Tuning a helical minibinder against an AbiEii/AbiGii toxin family nucleotidyl transferase

The chemical problem at this site was to cover a patch of aliphatic side chains, carried on helices, while satisfying the polar and charged groups in the loops beside it. Burying hydrocarbon is generally favorable, but taking water away from a polar group is costly unless the binder supplies a new partner. The target was a nucleotidyl transferase of the AbiEii/AbiGii toxin family from Alphaproteobacteria, possibly a single domain of the full protein.

Target sequence: MSHWESLFDEAVSIIAQANTSFPVVDSWTFGGGTALMLQINHRESFDIDIFIDDPQVLPYLNPTTQGYTLKMDPDDYESDGTHALKIIFKEIGEIDYICASGLTDEPTTRVRVRGVEVDLETPAEIIAKKVHPGKHPAAS

Starting minibinder, 87 residues: QLSPEEREEIRAMFIDMFDDFLRNGSFNFPPPNLSEEEYEEFKELLIDYFAENQKKLSLEQQEAFVEAFEALKEEYERALERERRSQ

The predicted pose of the binder on its target:
Amino acid sequence: MSHWESLFDEAVSIIAQANTSFPVVDSWTFGGGTALMLQINHRESFDIDIFIDDPQVLPYLNPTTQGYTLKMDPDDYESDGTHALKIIFKEIGEIDYICASGLTDEPTTRVRVRGVEVDLETPAEIIAKKVHPGKHPAAS
Amino acid sequence: QLSPEEREEIRAMFIDMFDDFLRNGSFNFPPPNLSEEEYEEFKELLIDYFAENQKKLSLEQQEAFVEAFEALKEEYERALERERRSQ
Repeated sequence: MSHWESLFDEAVSIIAQANTSFPVVDSWTFGGGTALMLQINHRESFDIDIFIDDPQVLPYLNPTTQGYTLKMDPDDYESDGTHALKIIFKEIGEIDYICASGLTDEPTTRVRVRGVEVDLETPAEIIAKKVHPGKHPAAS
Repeated sequence: QLSPEEREEIRAMFIDMFDDFLRNGSFNFPPPNLSEEEYEEFKELLIDYFAENQKKLSLEQQEAFVEAFEALKEEYERALERERRSQ
């Protein structure tokens, strides 16, 4: 299993655990460099970037405060509390949960990735989020 | 801030370049001497047209577009630096 695939499965597992009792995370998109790599031939990417509209959701995605079961052991967590949560797996990559709204009119395509139905951000949406660096915290 | 006439000139330039890209498969970047505001307008036009037309593009054309955006981001950073130094 490649590095992005393990991180993707873990990122989705965290969301599934957050939603066990009640759909806390009811909308999210798969973006960033790995989502781009899956759609066009681009440089290799291993990090998983998940975008969410509602910053109130971010605390429910932190495995340490929520007690979620992970298959991999994180090495570190970085959070600004309101815009991003980063889960770091040394020598593998990172899972980033990022608060950002769609920037383009049709920001995603519904596709199946590793058996999961996802809203995959289009290449234009991914680029739009990269090009607006001063409008958001450490994420897209 | 760009005047309406300046915006229309940038828009016309972009439409010509993008039509050329769709016909001929090559994308030429705008000259690096645009002001910060002109780069911002051009960048937004690139994003809008890419979003509207990406289904018409081959994978190789989308790859070229992404590389053009990354290069534009670098030019934008240089344009910001030139503005700061001249102020």

All structures and binding outcomes described here came from computation, and none was measured in an experiment.

The starting binder used its second and third helices. Helix 2 lay against target T104 and the stretch from T122 to H132, while helix 3 met target L36, I40 through R43, and I127. Each mutant was built from, and compared with, the best design up to that point, called the parent sequence.

1. F50→M/Q54→R was predicted to bind worse than the starting design. In helix 2, binder F50 had rested against target P123 and A124, while Q54 had hydrogen-bonded to target T122 and the backbone of A124. The mutant could not be placed reliably, so its contacts were unknown. Either trading a rigid ring for a flexible chain or replacing a neutral amide with a longer cation could have been responsible.

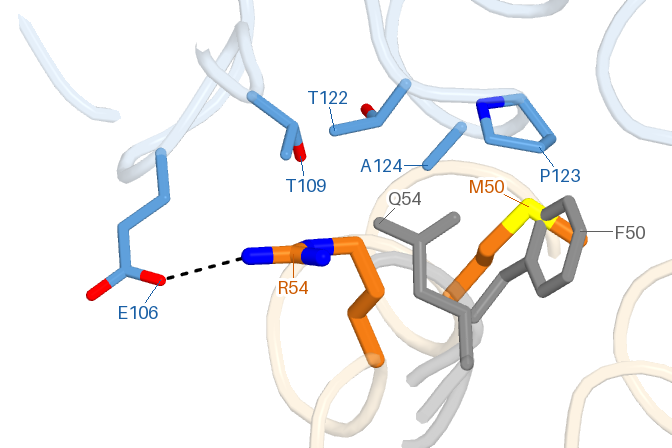
Binder mutations Q54→R and F50→M near target E106, T122, P123 and A124, with old side chains in gray, new ones in orange and target residues in blue. These views use one predicted model apiece and draw its polar contacts as dashes; a bond that most other predictions lack is treated as absent in the text.

2. I47→V/E63→R outperformed the starting design in silico and became the parent sequence. In helix 2, the smaller valine kept isoleucine's contacts with target A128 and V131. In helix 3, glutamate had touched target I40 and N41 and bonded to the N41 backbone, whereas arginine bonded to the I40 backbone and lay against I40 and H42. Arginine is a good donor for backbone carbonyls, although the gain could not be assigned to either mutation alone.

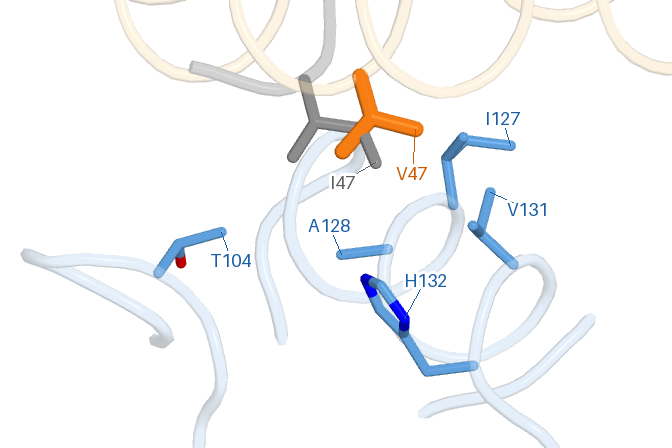
Binder I47→V with target T104, I127, A128, V131 and H132.

3. For R7→K/R63→I, predicted binding was far weaker. Binder R7, in helix 1, had no lasting target contact, while R63 had supplied the hydrogen bond to the target I40 backbone. No dependable complex emerged. An isoleucine side chain cannot donate that bond, which made position 63 the likelier cause.

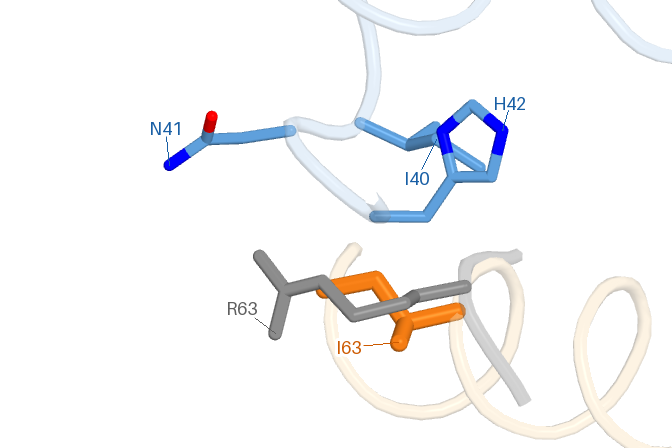
Binder R63→I beside target I40, N41 and H42.

4. Q54→Y/E74→S had a negative predicted effect. The tyrosine lay across target T122, P123 and A124 but lacked glutamine's hydrogen bonds, and binder V66 lost contact with target I127. Binder position 74, in helix 3, stayed off the target with either side chain. Aromatic packing apparently did not repay the lost polar interactions, though the serine could also have contributed.

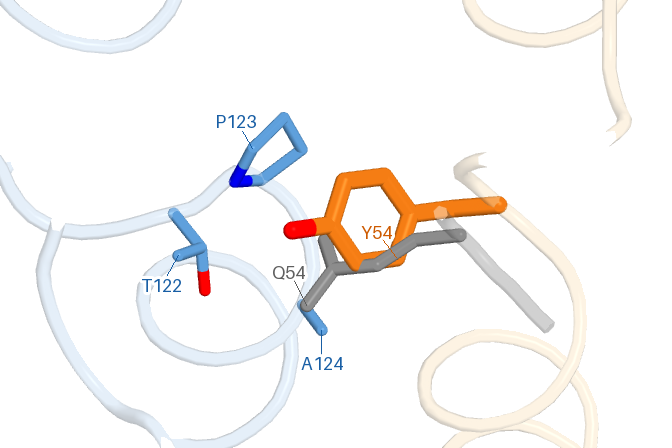
Binder Q54→Y with target T122, P123 and A124.

5. F50→A/R63→Q was expected to be a much weaker binder, and its position on the target was unresolved. Alanine removed the ring that had covered target P123 and A124. Glutamine can donate hydrogen bonds, but it lacks the reach and charge of the arginine that had met target I40 and H42. Either loss, or both, may have mattered.

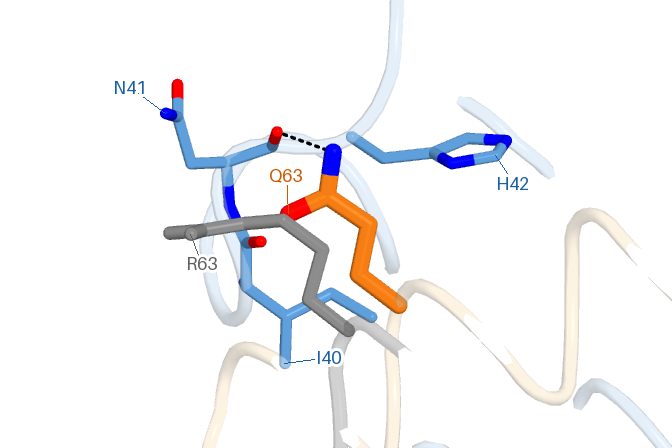
Binder R63→Q near target I40, N41 and H42.

6. L59→I/Y76→F was predicted to bind better, and both helix 3 mutations were carried forward. Binder L59 had only grazed target Q39 and I40, whereas isoleucine settled against I40, suggesting that branching closer to the backbone fitted this spot. Position 76 made no persistent target contact before or after, so any benefit from removing its hydroxyl was presumably indirect.

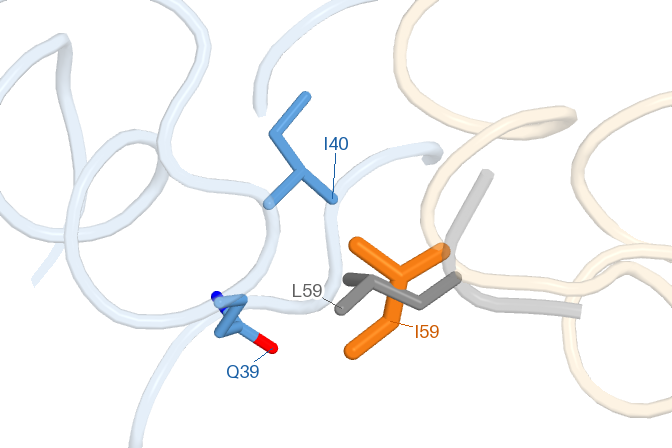
Binder L59→I next to target Q39 and I40.

7. Q54→S underperformed the parent sequence in silico. Glutamine had bonded to target T122 and the A124 backbone, but serine held no stable contact, probably because it was too short. Elsewhere, binder A51 left target T104, and binder R63 switched its hydrogen bond from the backbone of target I40 to that of N41. Polarity alone did not seem sufficient at position 54.

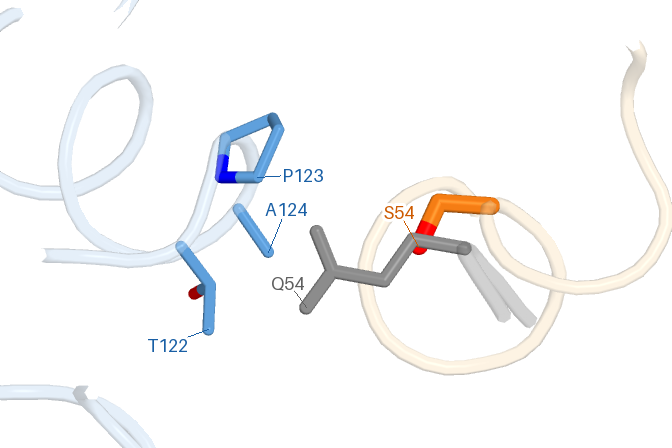
Binder Q54→S with target T122, P123 and A124.

8. The predicted effect of F50→L/L57→M was positive, making this the new parent sequence. Leucine preserved phenylalanine's contacts with target P123 and A124, so an aromatic ring appeared unnecessary. Binder position 57, in the loop between helices 2 and 3, did not engage the target in either form, and binder A51 lost its contact with target T104. These contacts did not explain the improvement.

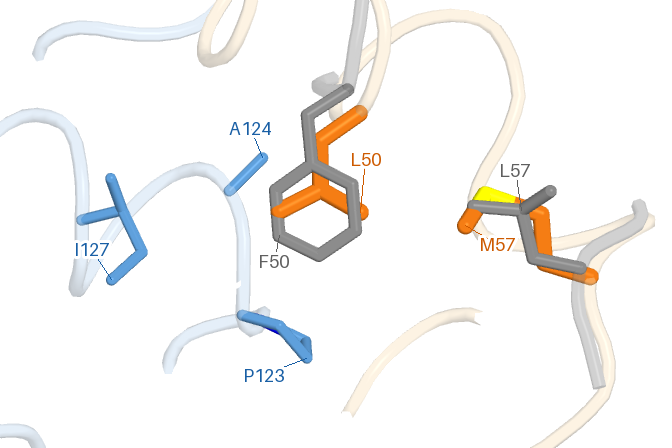
Binder F50→L and L57→M with target P123, A124 and I127.

9. I59→W gave weaker predicted binding. Isoleucine had contacted target I40, and tryptophan extended to N41 as well, but binder R63 lost its hydrogen bond to the I40 backbone. The bulky indole may have disturbed a neighboring interaction worth more than the extra surface it covered.

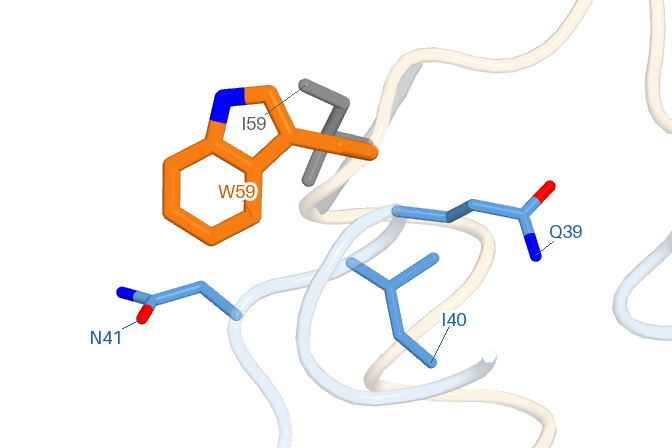
Binder I59→W beside target Q39, I40 and N41.

10. L50→A/E70→D was predicted to bind far worse, with no trustworthy arrangement of the complex. Binder L50 had covered target P123 and A124, whereas E70, in helix 3, only brushed target H42 and R43 in this parent. Both mutations shortened a side chain. Together with mutant 5, this suggested that alanine was too small at position 50, although it was never tried alone.

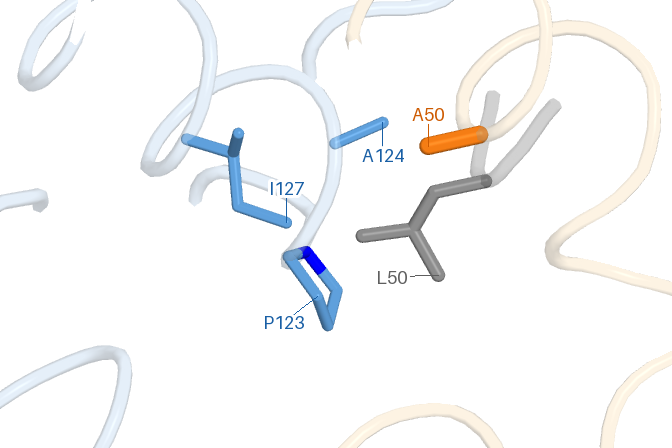
Binder L50→A with target P123, A124 and I127.

11. E40→L/Q62→L left predicted binding essentially unchanged, and the parent sequence was retained. In helix 3, binder L62 nestled against target I40 and P123, which glutamine had only skimmed, but binder L50 lost contact with P123. Binder position 40, in helix 2, had no steady target partner either way. One hydrophobic contact may simply have been exchanged for another.

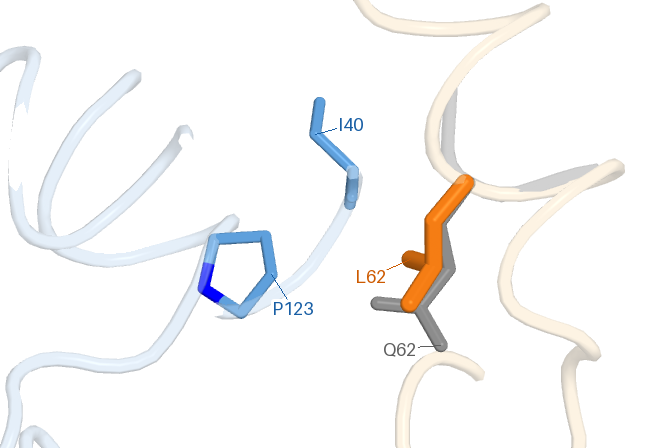
Binder Q62→L near target I40 and P123.

12. Q54→D had a large negative predicted effect. Glutamine had bonded to target T122 and the A124 backbone, while the aspartate mutant could not be positioned with any certainty. Aspartate is shorter and, when ionized, has no side-chain donor. Poor reach and the cost of partly burying a charge were both plausible explanations.

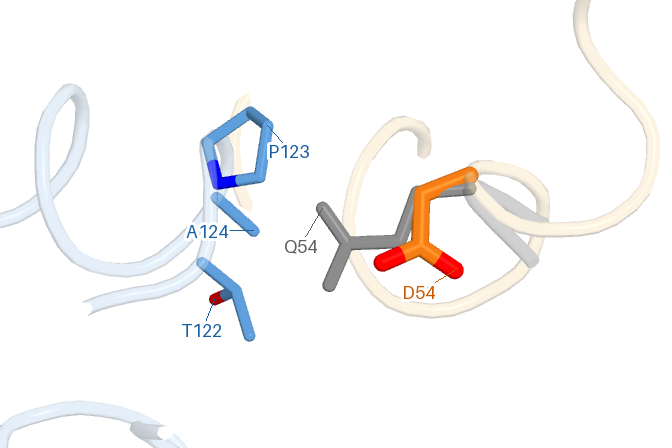
Binder Q54→D beside target T122, P123 and A124.

13. Q54→F/R63→F underperformed by a wide margin in silico. Binder F54 touched target P123 and F63 touched target H42, but the hydrogen bonds from both positions were gone. Binder V47, L50 and I59 also lost target I127, P123 and I40, respectively, while binder L50 and F65 gained I127 and K73 gained V131. The helices seemed to have shifted without their polar anchors, and the new packing did not compensate.

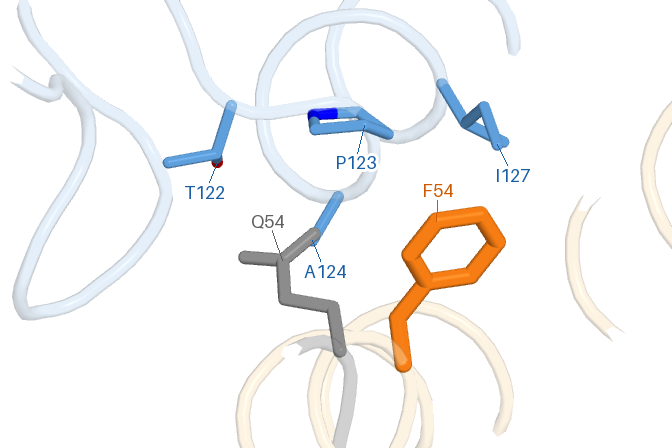
Binder Q54→F with target T122, P123, A124 and I127.

14. With V47→L/F69→M, the design was expected to be a far weaker binder. Binder V47 had fitted against target I127, A128 and V131, and F69, from helix 3, against I127, K130 and V131. The mutant yielded no reliable binding geometry. Since both replacements were hydrophobic, shape probably mattered here, whether the β-branching shared by valine and isoleucine at 47, the flat ring at 69, or both.

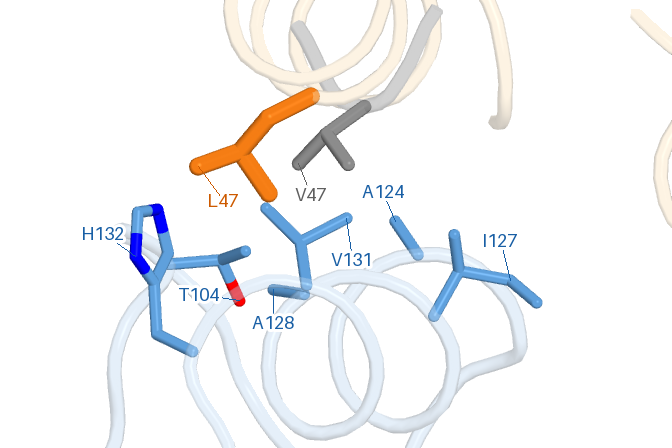
Binder V47→L, laid onto the parent's pose, with target A124, I127, A128, V131 and H132.

15. L80→D produced stronger predicted binding and was adopted into the parent sequence. Neither residue at this position, late in helix 3, made sustained contact with the target, and the only contact change was that binder L50 lost target P123. The interface therefore offered no explanation. A charged group might suit a solvent-facing position better than leucine, but that remained a guess.

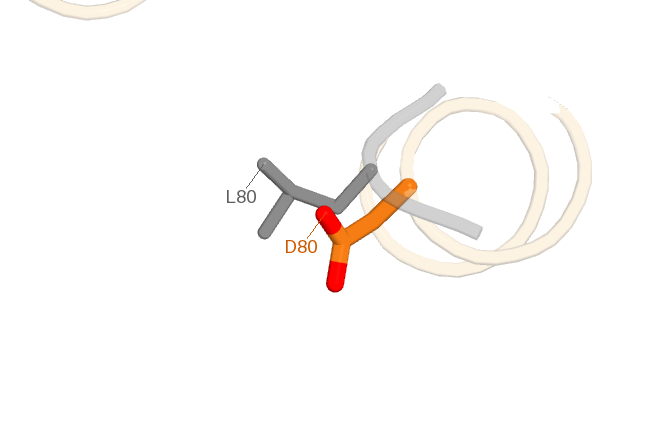
Binder L80→D, with no target residue close enough to be drawn.

16. R63→M was predicted to bind much worse. Arginine had lain along target I40 and H42 and bonded to the I40 backbone, whereas the mutant's placement was too uncertain to interpret. Methionine is also long and flexible but has neither a charge nor a side-chain donor. Because this mutation stood alone, it gave the clearest indication that a hydrophobic chain was not enough at position 63.

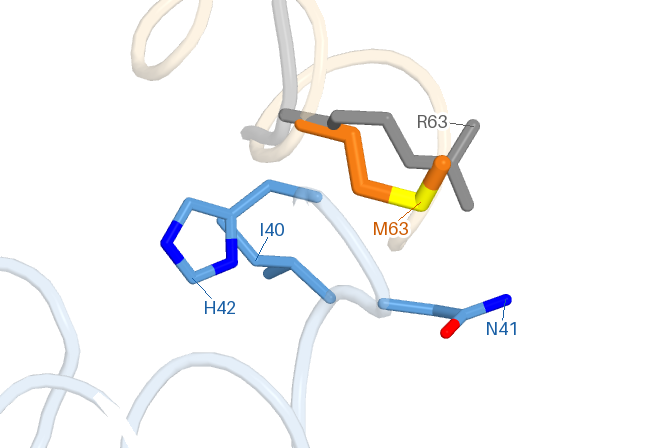
Binder R63→M, laid onto the parent's pose, with target I40, N41 and H42.

The best design overall was mutant 15, carrying I47→V/F50→L/L57→M/L59→I/E63→R/Y76→F/L80→D. It was predicted to bind far better than the starting design, and its interface was modelled with confidence.

Final sequence: QLSPEEREEIRAMFIDMFDDFLRNGSFNFPPPNLSEEEYEEFKELLVDYLAENQKKMSIEQQRAFVEAFEALKEEFERADERERRSQ

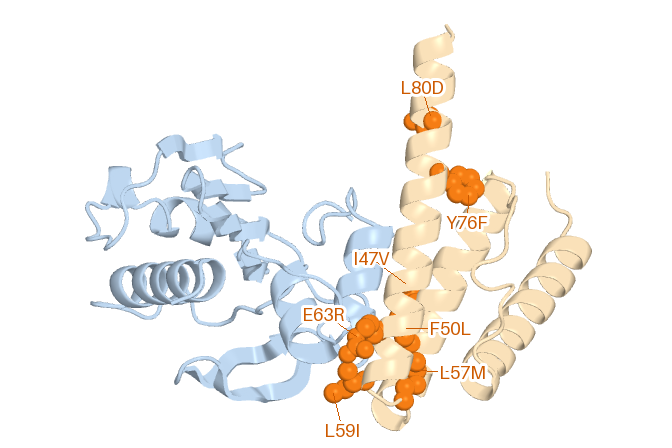
The whole final complex, with the target in pale blue, the binder in pale orange and side chains that differ from the start as orange spheres.

For this target, the predictions favored closely fitted hydrophobic residues flanked by side chains that hydrogen-bond to the target backbone. The best-supported choices were binder Q54, a neutral amide long enough to reach target T122 and A124, and binder R63, a long donor for the target I40 backbone.

The favored hydrophobic set was binder V47 and F69 over target I127 and V131, L50 against target A124, and a compact I59 against target I40. Binder V66 and K43 added packing, while binder E44 hydrogen-bonded to target H132, and binder K55 and E70 formed salt bridges with target E106 and R43, though none of these supporting positions was tested alone. Away from the interface, aspartate was preferred to leucine at binder position 80.

The predictions argued against short, acidic or aromatic residues at binder position 54, nonpolar ones at 63, and tryptophan at 59. On the evidence of paired mutations only, they also disfavored alanine at 50 and leucine at 47 combined with methionine at 69. Extra packing was not favored when it came at the expense of hydrogen bonds to the target backbone.